# Mutating a nanobody against an anti-sigma factor antagonist

Target, an anti-sigma factor antagonist: MDLAISTTERKGGTVVTVGGEIDVYTAPLLRDALDQQITAGRVRLVVDLDAVDFLDSTGLGVLVGRLKLVRNQSGTLAIVCTKERILKVFRITGLDKVFTILDSVDEAVTVATEA

Starting nanobody, numbered sequentially rather than by an antibody scheme: QVQLVESGGGLVQAGGSLRLSCAASGRNPLISLMGWYRQAPGKQRELVAAISLRGKTKYGDFVKGRFTISRGNAKNTVYLQMNSLSVEDTAVYYCAARVGMILFSEWGRPDFYQYWGQGTQVTVSS

In silico complex, binder last:
């Protein structure tokens, strides 16, 4: 039921680590956590989904919306995920072609900060 | 769409070297992953080498240090330096590319790549 979110700074990028289930009930928590970073001017984001067990269309909508927001501010948002169940959600929706999705936080931070 | 054009293939004697090039053109999304596959007659297409924007590489097991993949300054061109060539390296070499997701575990799967070149023939004579 609960969504765990923690945030760390790493080499000029902001890593938002998410665990649990992202659905209609918890997606606002993810949105608010990402918006807090963006409002503070941190627009080079890595969202680490490797501890996420469920992701639905509401959660995808949050991620797409925040990608658009950071791009409007010349920022980036990269995804870290190796869980096949979650990756299938990105593939089925075609968002695997929209998001940069990587299997390590280090690579994702590098991509996010090379702007 | 992305179009890939290979060059640099040809005939070379065993022990020799070739450098293949692949240039990407067309609408210009960020091309996250580029690489080379090869296919010999009667065989399945196999990974030769792949390289990400940041220069992370993956090589097929048969390469054994003989080939080097690199990316040009503009990031839309990749090169394959092939040294110590043998008759077993004779094949059509294809450039391949993907945008978006670039999970390392998928780099050896041909169906992971979205765009393919027409291929360039490499023939190694004894």

All structures and outcomes here are computed predictions that have not been tested by experiment.

Trial 1. The CDR3 mutation F104L in the binder was predicted to weaken binding to the target. It replaced an aromatic ring with a smaller, branched hydrophobic side chain. Neither the starting design nor the variant could be placed reliably on the target, so no contact explained the difference. The starting design remained the parent, the best design so far and the one on which the next trial was built.

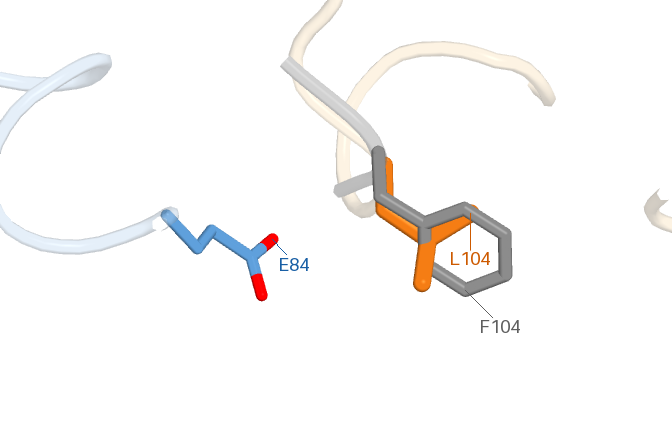
F104L near target E84, with the old binder laid onto the new pose, the old side chain in gray, the new one in orange and the target in blue. These views use one predicted model apiece and draw its polar contacts as dashes; the text counts only contacts that most of the models share.

Trial 2. Following K56R/I102S, the complex showed impaired predicted binding. The CDR2 mutation kept a positive charge at position 56, while the CDR3 mutation made hydrophobic position 102 small and polar. The binding mode was still uncertain, and the effects of the two mutations could not be separated. Neither was kept.

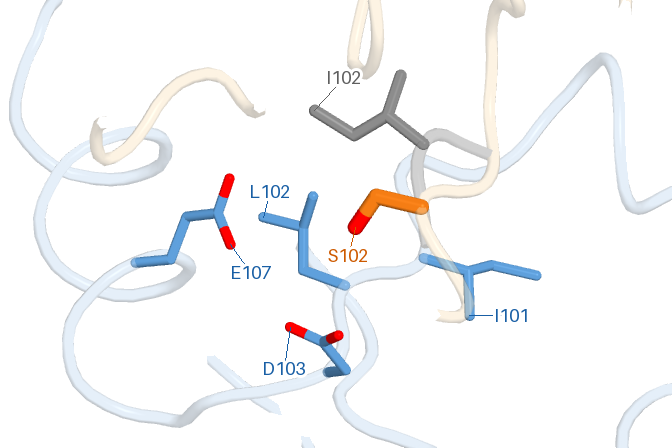
Binder mutation I102S with target I101, L102, D103 and E107.

Trial 3. The L103Y substitution in CDR3 reduced the computed affinity for the target. Tyrosine is bulkier than leucine and adds a polar hydroxyl, but without a dependable structure for either complex the cause of the loss was unclear. The parent retained L103.

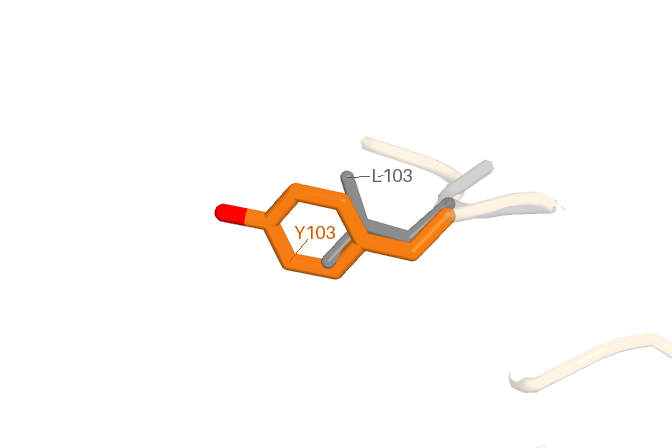
Binder mutation L103Y, with the old binder laid onto the new pose and no target residue near enough to draw.

Trial 4. Compared with the parent, the L30R/V99T variant was predicted to be the stronger binder. It also had a well-defined position on the target, which the parent had lacked. In CDR3, binder T99 formed a hydrogen bond to the backbone of target K97. Threonine has nearly the shape of valine but carries a hydroxyl, so it may have helped fix the loop without needing more room. In CDR1, binder R30 lay against target R71, despite the two positive charges. Neither mutation could be credited alone, and both passed into the new parent.

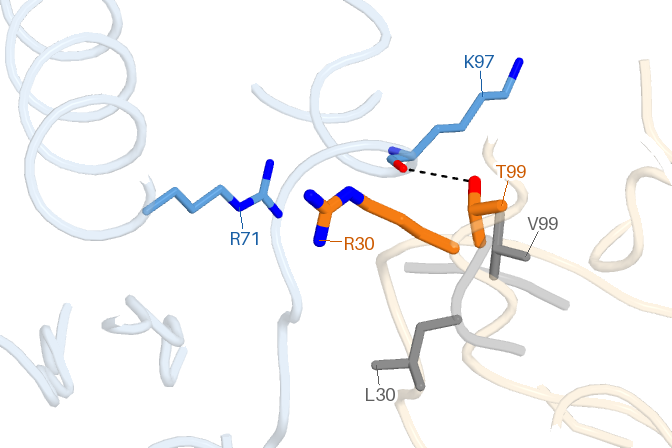
Binder mutations L30R/V99T with target R71 and K97.

Trial 5. The CDR3 mutation I102Y was predicted to weaken binding greatly. In the parent, binder I102 rested against target T100 and L102, and its backbone made a hydrogen bond with that of target I101. With tyrosine, the binder no longer had a reliable placement. Backbone pairing holds two chains close together, and the large ring probably fitted that arrangement less well than a β-branched isoleucine, which favors an extended chain. I102 was retained.

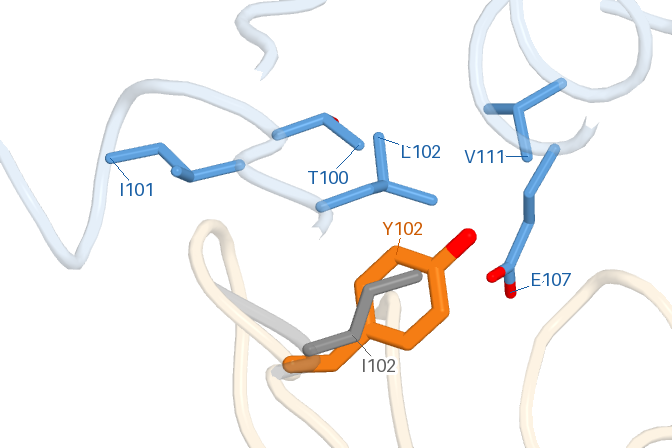
Binder mutation I102Y with target T100, I101, L102, E107 and V111.

Trial 6. Following R54Y in CDR2, the complex showed greatly improved predicted binding. Binder R54 had contacted target V111 and E114, forming a salt bridge with the latter. Y54 gave up E114, kept V111, and gained packing against target L102 and E107, along with a hydrogen bond to E107. An exposed salt bridge often contributes little because water competes for both charges, and a less polar side chain lying against this helix may have been worth more. The variant became the parent.

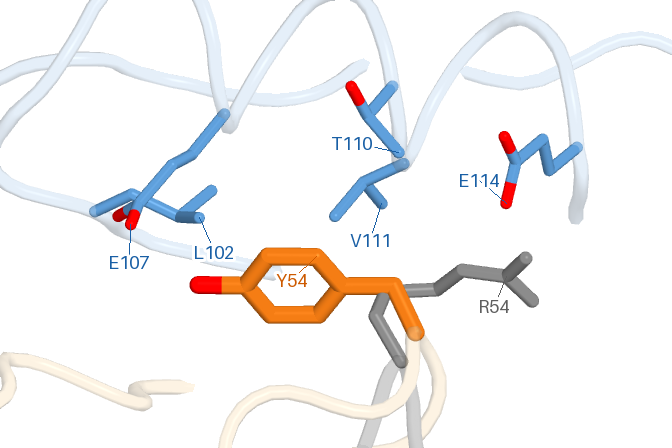
Binder mutation R54Y with target L102, E107, T110, V111 and E114.

Trial 7. The Y54V/K56R/F104A substitutions enhanced the modelled affinity. Binder V54 packed against target E107 and T110, losing the tyrosine's hydrogen bond and its contacts with target L102 and V111. Where binder K56 had lain against target E107 and formed a salt bridge with it, R56 bridged to both D103 and E107, as its broad guanidinium group is well suited to do. Binder F104 had only grazed target D103, and A104 made no lasting contact. Nearby, binder L103 lost its packing against target I101. The wider charge pairing or the compact fit of valine might have outweighed these losses, but the trial could not distinguish them. All three mutations were carried forward.

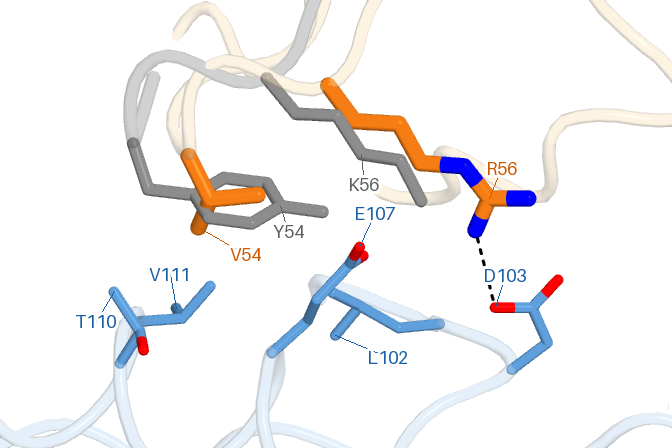
Binder mutations Y54V/K56R with target L102, D103, E107, T110 and V111.

Trial 8. The A104F variant was predicted to bind about as well as the parent. The restored ring brushed target D103, whereas alanine had no consistent partner. Position 104 therefore seemed to contribute little in this binding mode, which suggested that the gain in trial 7 had come from CDR2. The parent kept A104.

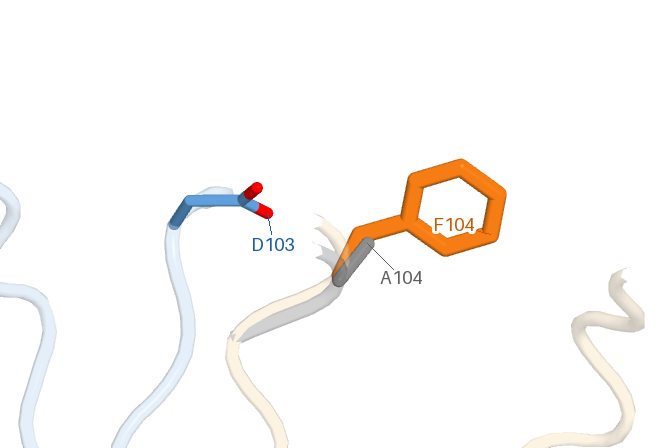
Binder mutation A104F with target D103.

Trial 9. The conservative mutations L53I/R56K/T99S, in CDR2 and CDR3, left predicted binding essentially as it was. Binder I53 packed against target V111 as leucine had, and binder S99 preserved the hydrogen bond to the backbone of target K97, consistent with the hydroxyl being the useful feature there. Binder K56 kept the salt bridge to target E107 but not the one to D103. The bridge to D103 thus appeared dispensable, unless the other mutations made up for it. The parent was unchanged.

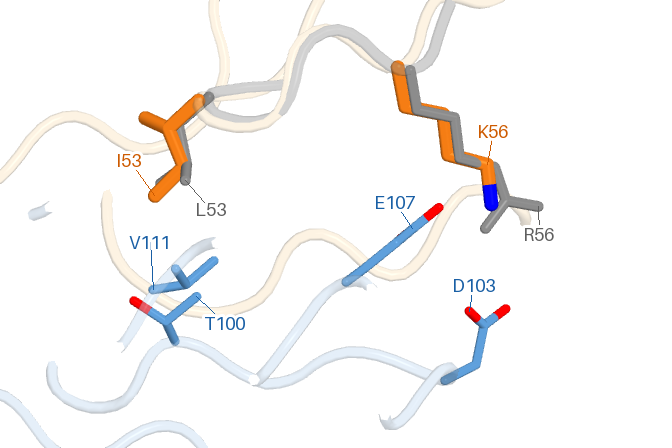
Binder mutations L53I/R56K with target T100, D103, E107 and V111.

Trial 10. Following M101V in CDR3, predicted binding was severely impaired. Binder M101 had packed against target R91, D96 and I101, while its backbone formed hydrogen bonds with the backbones of target D96 and F99. The valine variant gave no trustworthy complex. Hydrophobicity alone was apparently insufficient: valine is short and branches next to the backbone, so it probably could not reach the surface that methionine covered. The mutation was discarded.

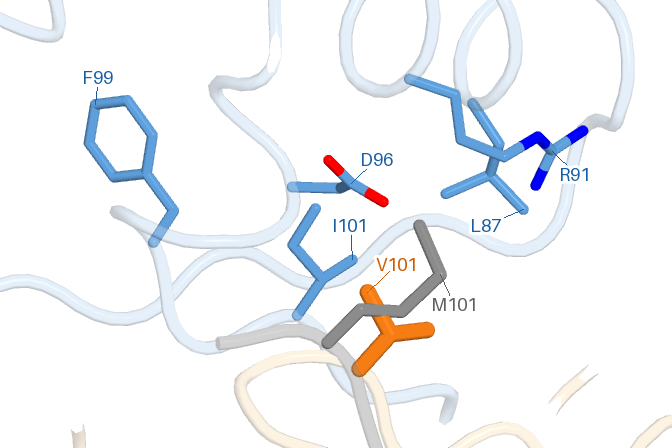
Binder mutation M101V with target L87, R91, D96, F99 and I101.

Trial 11. The R30I/V54R/M101F substitutions, one in each CDR, sharply reduced the computed affinity. In the parent, R30 met target R71, V54 met target E107 and T110, and M101 lay among target R91, D96 and I101. The variant's position on the target was uncertain, so the fate of each contact could not be followed. Arginine at binder position 54 had already fared poorly against tyrosine, but any of the three mutations might have contributed. None was kept.

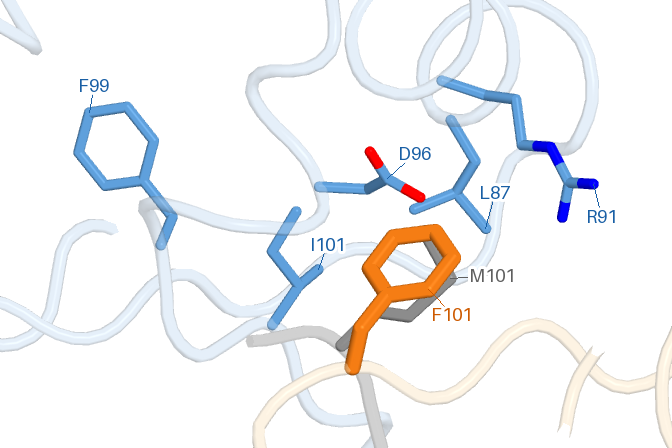
Binder mutation M101F, one of this trial's three, with target L87, R91, D96, F99 and I101.

Trial 12. Against the parent, the variant with M101F alone was predicted to be by far the weaker binder. The defined arrangement around target R91, D96 and I101 again gave way to an uncertain one. This mutation was therefore sufficient for a loss like that in trial 11, although that did not show the other two to be harmless. Since both a smaller and a bulkier hydrophobic residue had failed, the site seemed to need the slender, flexible shape of methionine, which the parent retained.

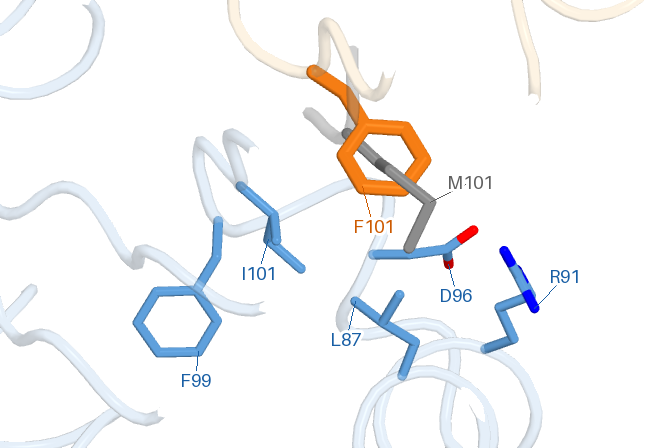
The single binder mutation M101F with target L87, R91, D96, F99 and I101.

Trial 13. The CDR2 and CDR3 mutations V54N/R56K/G100S were predicted to weaken binding greatly. Binder G100 had skimmed the target from D96 through I101, and the variant could not be placed with confidence. Serine may have crowded this close approach or disfavored a backbone conformation open to glycine. Alternatively, asparagine may have been too polar for the spot where binder V54 packed against target E107 and T110. R56K was the least likely cause, having been tolerated in trial 9, but no mutation was isolated. The parent stood.

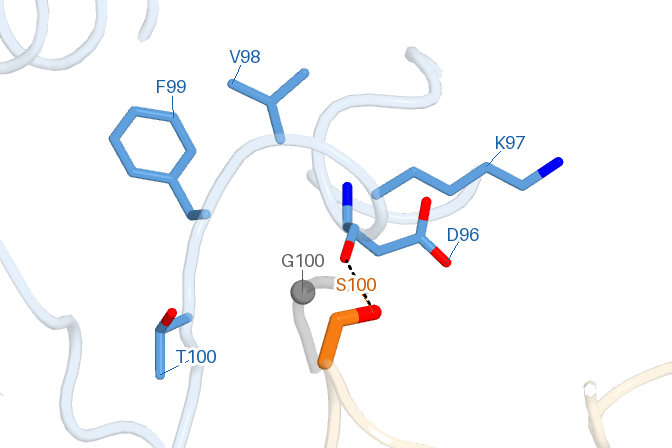
Binder mutation G100S with target D96, K97, V98, F99 and T100.

Trial 14. Following R30Y/E106N/Q114L, in CDR1 and CDR3, the modelled complex showed impaired binding. Binder Y30 still lay against target R71, now without the pairing of like charges, and binder L114 contacted target K97 as glutamine had. Binder E106 had formed a salt bridge with target R91 while sitting near the negative target E84, whereas N106 had no persistent contact. Loss of that bridge was a plausible cause, though the other two mutations could not be excluded. Removing two like-charge pairings had brought no net benefit, and the variant was dropped.

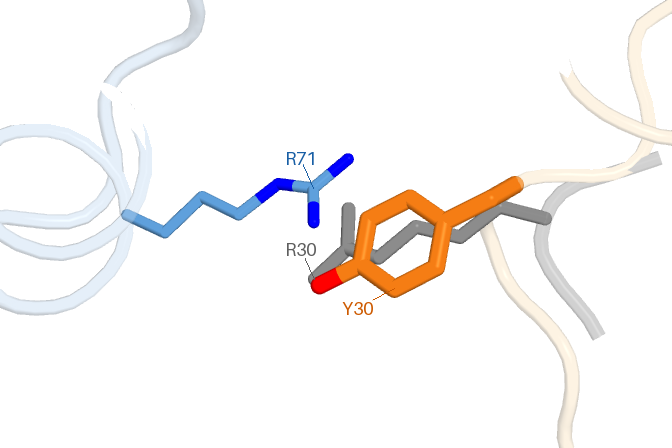
Binder mutation R30Y with target R71.

Trial 15. The M101K substitution greatly reduced the predicted affinity. Lysine is long and unbranched like methionine, yet no reliable complex was obtained. In methionine's place, its charged tip would have lain near the hydrophobic I101 and positive R91 of the target, a cost that target D96 presumably could not offset. Together with the valine and phenylalanine results, this suggested a need for both a suitable shape and a nonpolar side chain. M101 stayed.

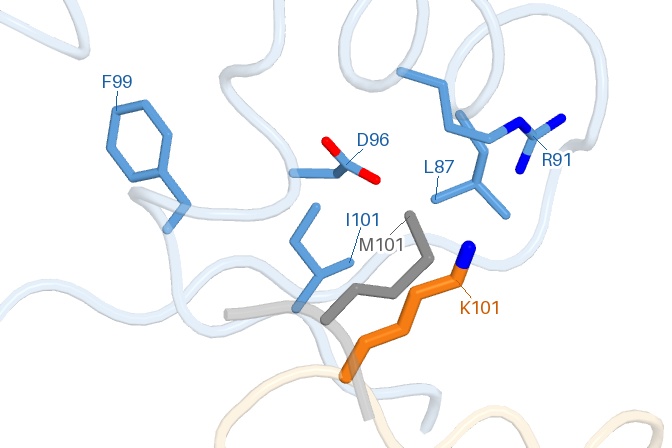
Binder mutation M101K with target L87, R91, D96, F99 and I101.

Trial 16. Relative to the parent, the CDR2 variant R56H was expected to be the weaker binder. Binder H56 packed against target E107 and formed a hydrogen bond with it, but the salt bridges to target D103 and E107 were both gone. Histidine is shorter than arginine and mostly uncharged at neutral pH. Because lysine had been tolerated in trial 9, the acidic patch appeared to favor a positive charge on a long side chain. R56 was retained.

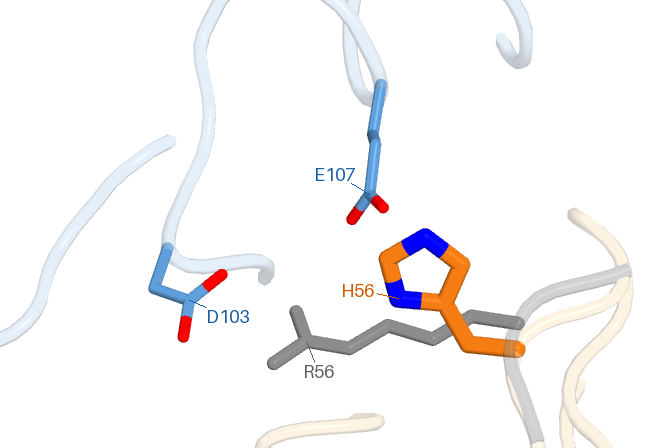
Binder mutation R56H with target D103 and E107.

Trial 17. The CDR2 and CDR3 mutations V54R/L103G were predicted to weaken binding severely. Binder L103 had packed against target L87, L102 and D103, and binder V54 against target E107 and T110. The variant had no well-defined binding mode. Glycine removed the leucine side chain and probably loosened CDR3, while arginine put bulk and charge back at position 54. R54 had been compatible with a defined complex in trial 4, which cast suspicion on L103G without isolating it. Neither mutation was kept.

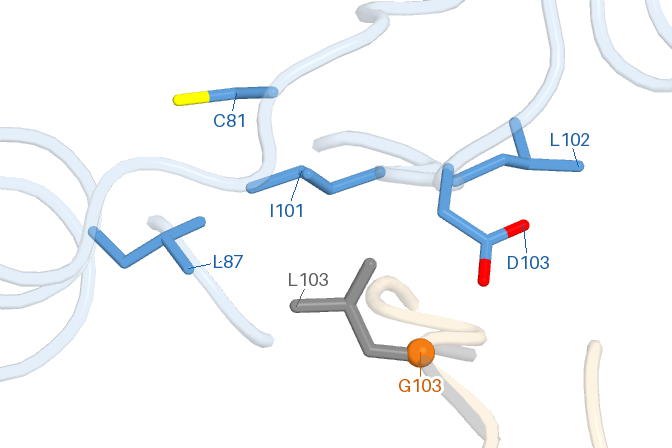
Binder mutation L103G, with the variant laid onto the parent's pose, beside target C81, L87, I101, L102 and D103.

The best design overall was the variant from trial 7. It differed from the start by L30R/R54V/K56R/V99T/F104A, had a confidently modelled interface, and was predicted to bind far better.

Final nanobody: QVQLVESGGGLVQAGGSLRLSCAASGRNPRISLMGWYRQAPGKQRELVAAISLVGRTKYGDFVKGRFTISRGNAKNTVYLQMNSLSVEDTAVYYCAARTGMILASEWGRPDFYQYWGQGTQVTVSS

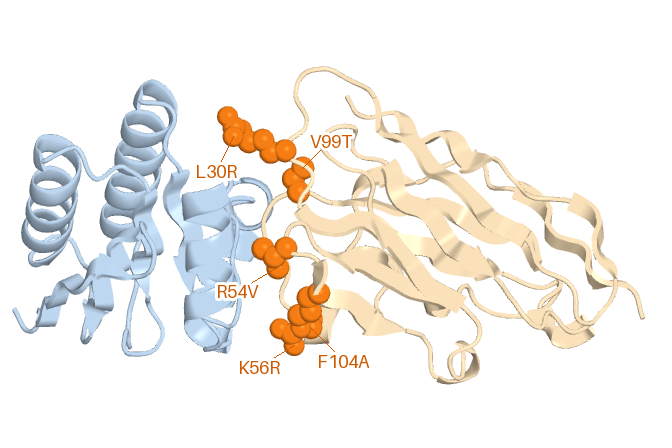
The whole final complex, with the target in pale blue, the binder in pale orange and the side chains that differ from the start as orange spheres.

Against this target, the predictions favor a CDR3 that pairs backbone to backbone with target D96, F99 and I101. Binder M101 and I102 carry that pairing, with a flexible nonpolar side chain preferred at 101 and isoleucine preferred over an aromatic ring at 102. Around them, the favored designs have a small hydroxyl residue at 99, glycine at 100 and leucine at 103, although this evidence comes mostly from combined mutations. Salt bridges from binder R98 to target D96 and from binder E106 to target R91 flank the segment, but neither was tested alone. Binder R30 and Q114 add packing against target R71 and K97.

In CDR2, the predictions favor an aliphatic residue at 53 against target V111, an uncharged packing residue such as valine or tyrosine at 54, and arginine or lysine at 56 facing target E107. They argue against valine, phenylalanine or lysine at binder position 101, tyrosine at 102 or 103, arginine at 54 and histidine at 56, and they suggest caution in adding a side chain at 100 or removing the one at 103.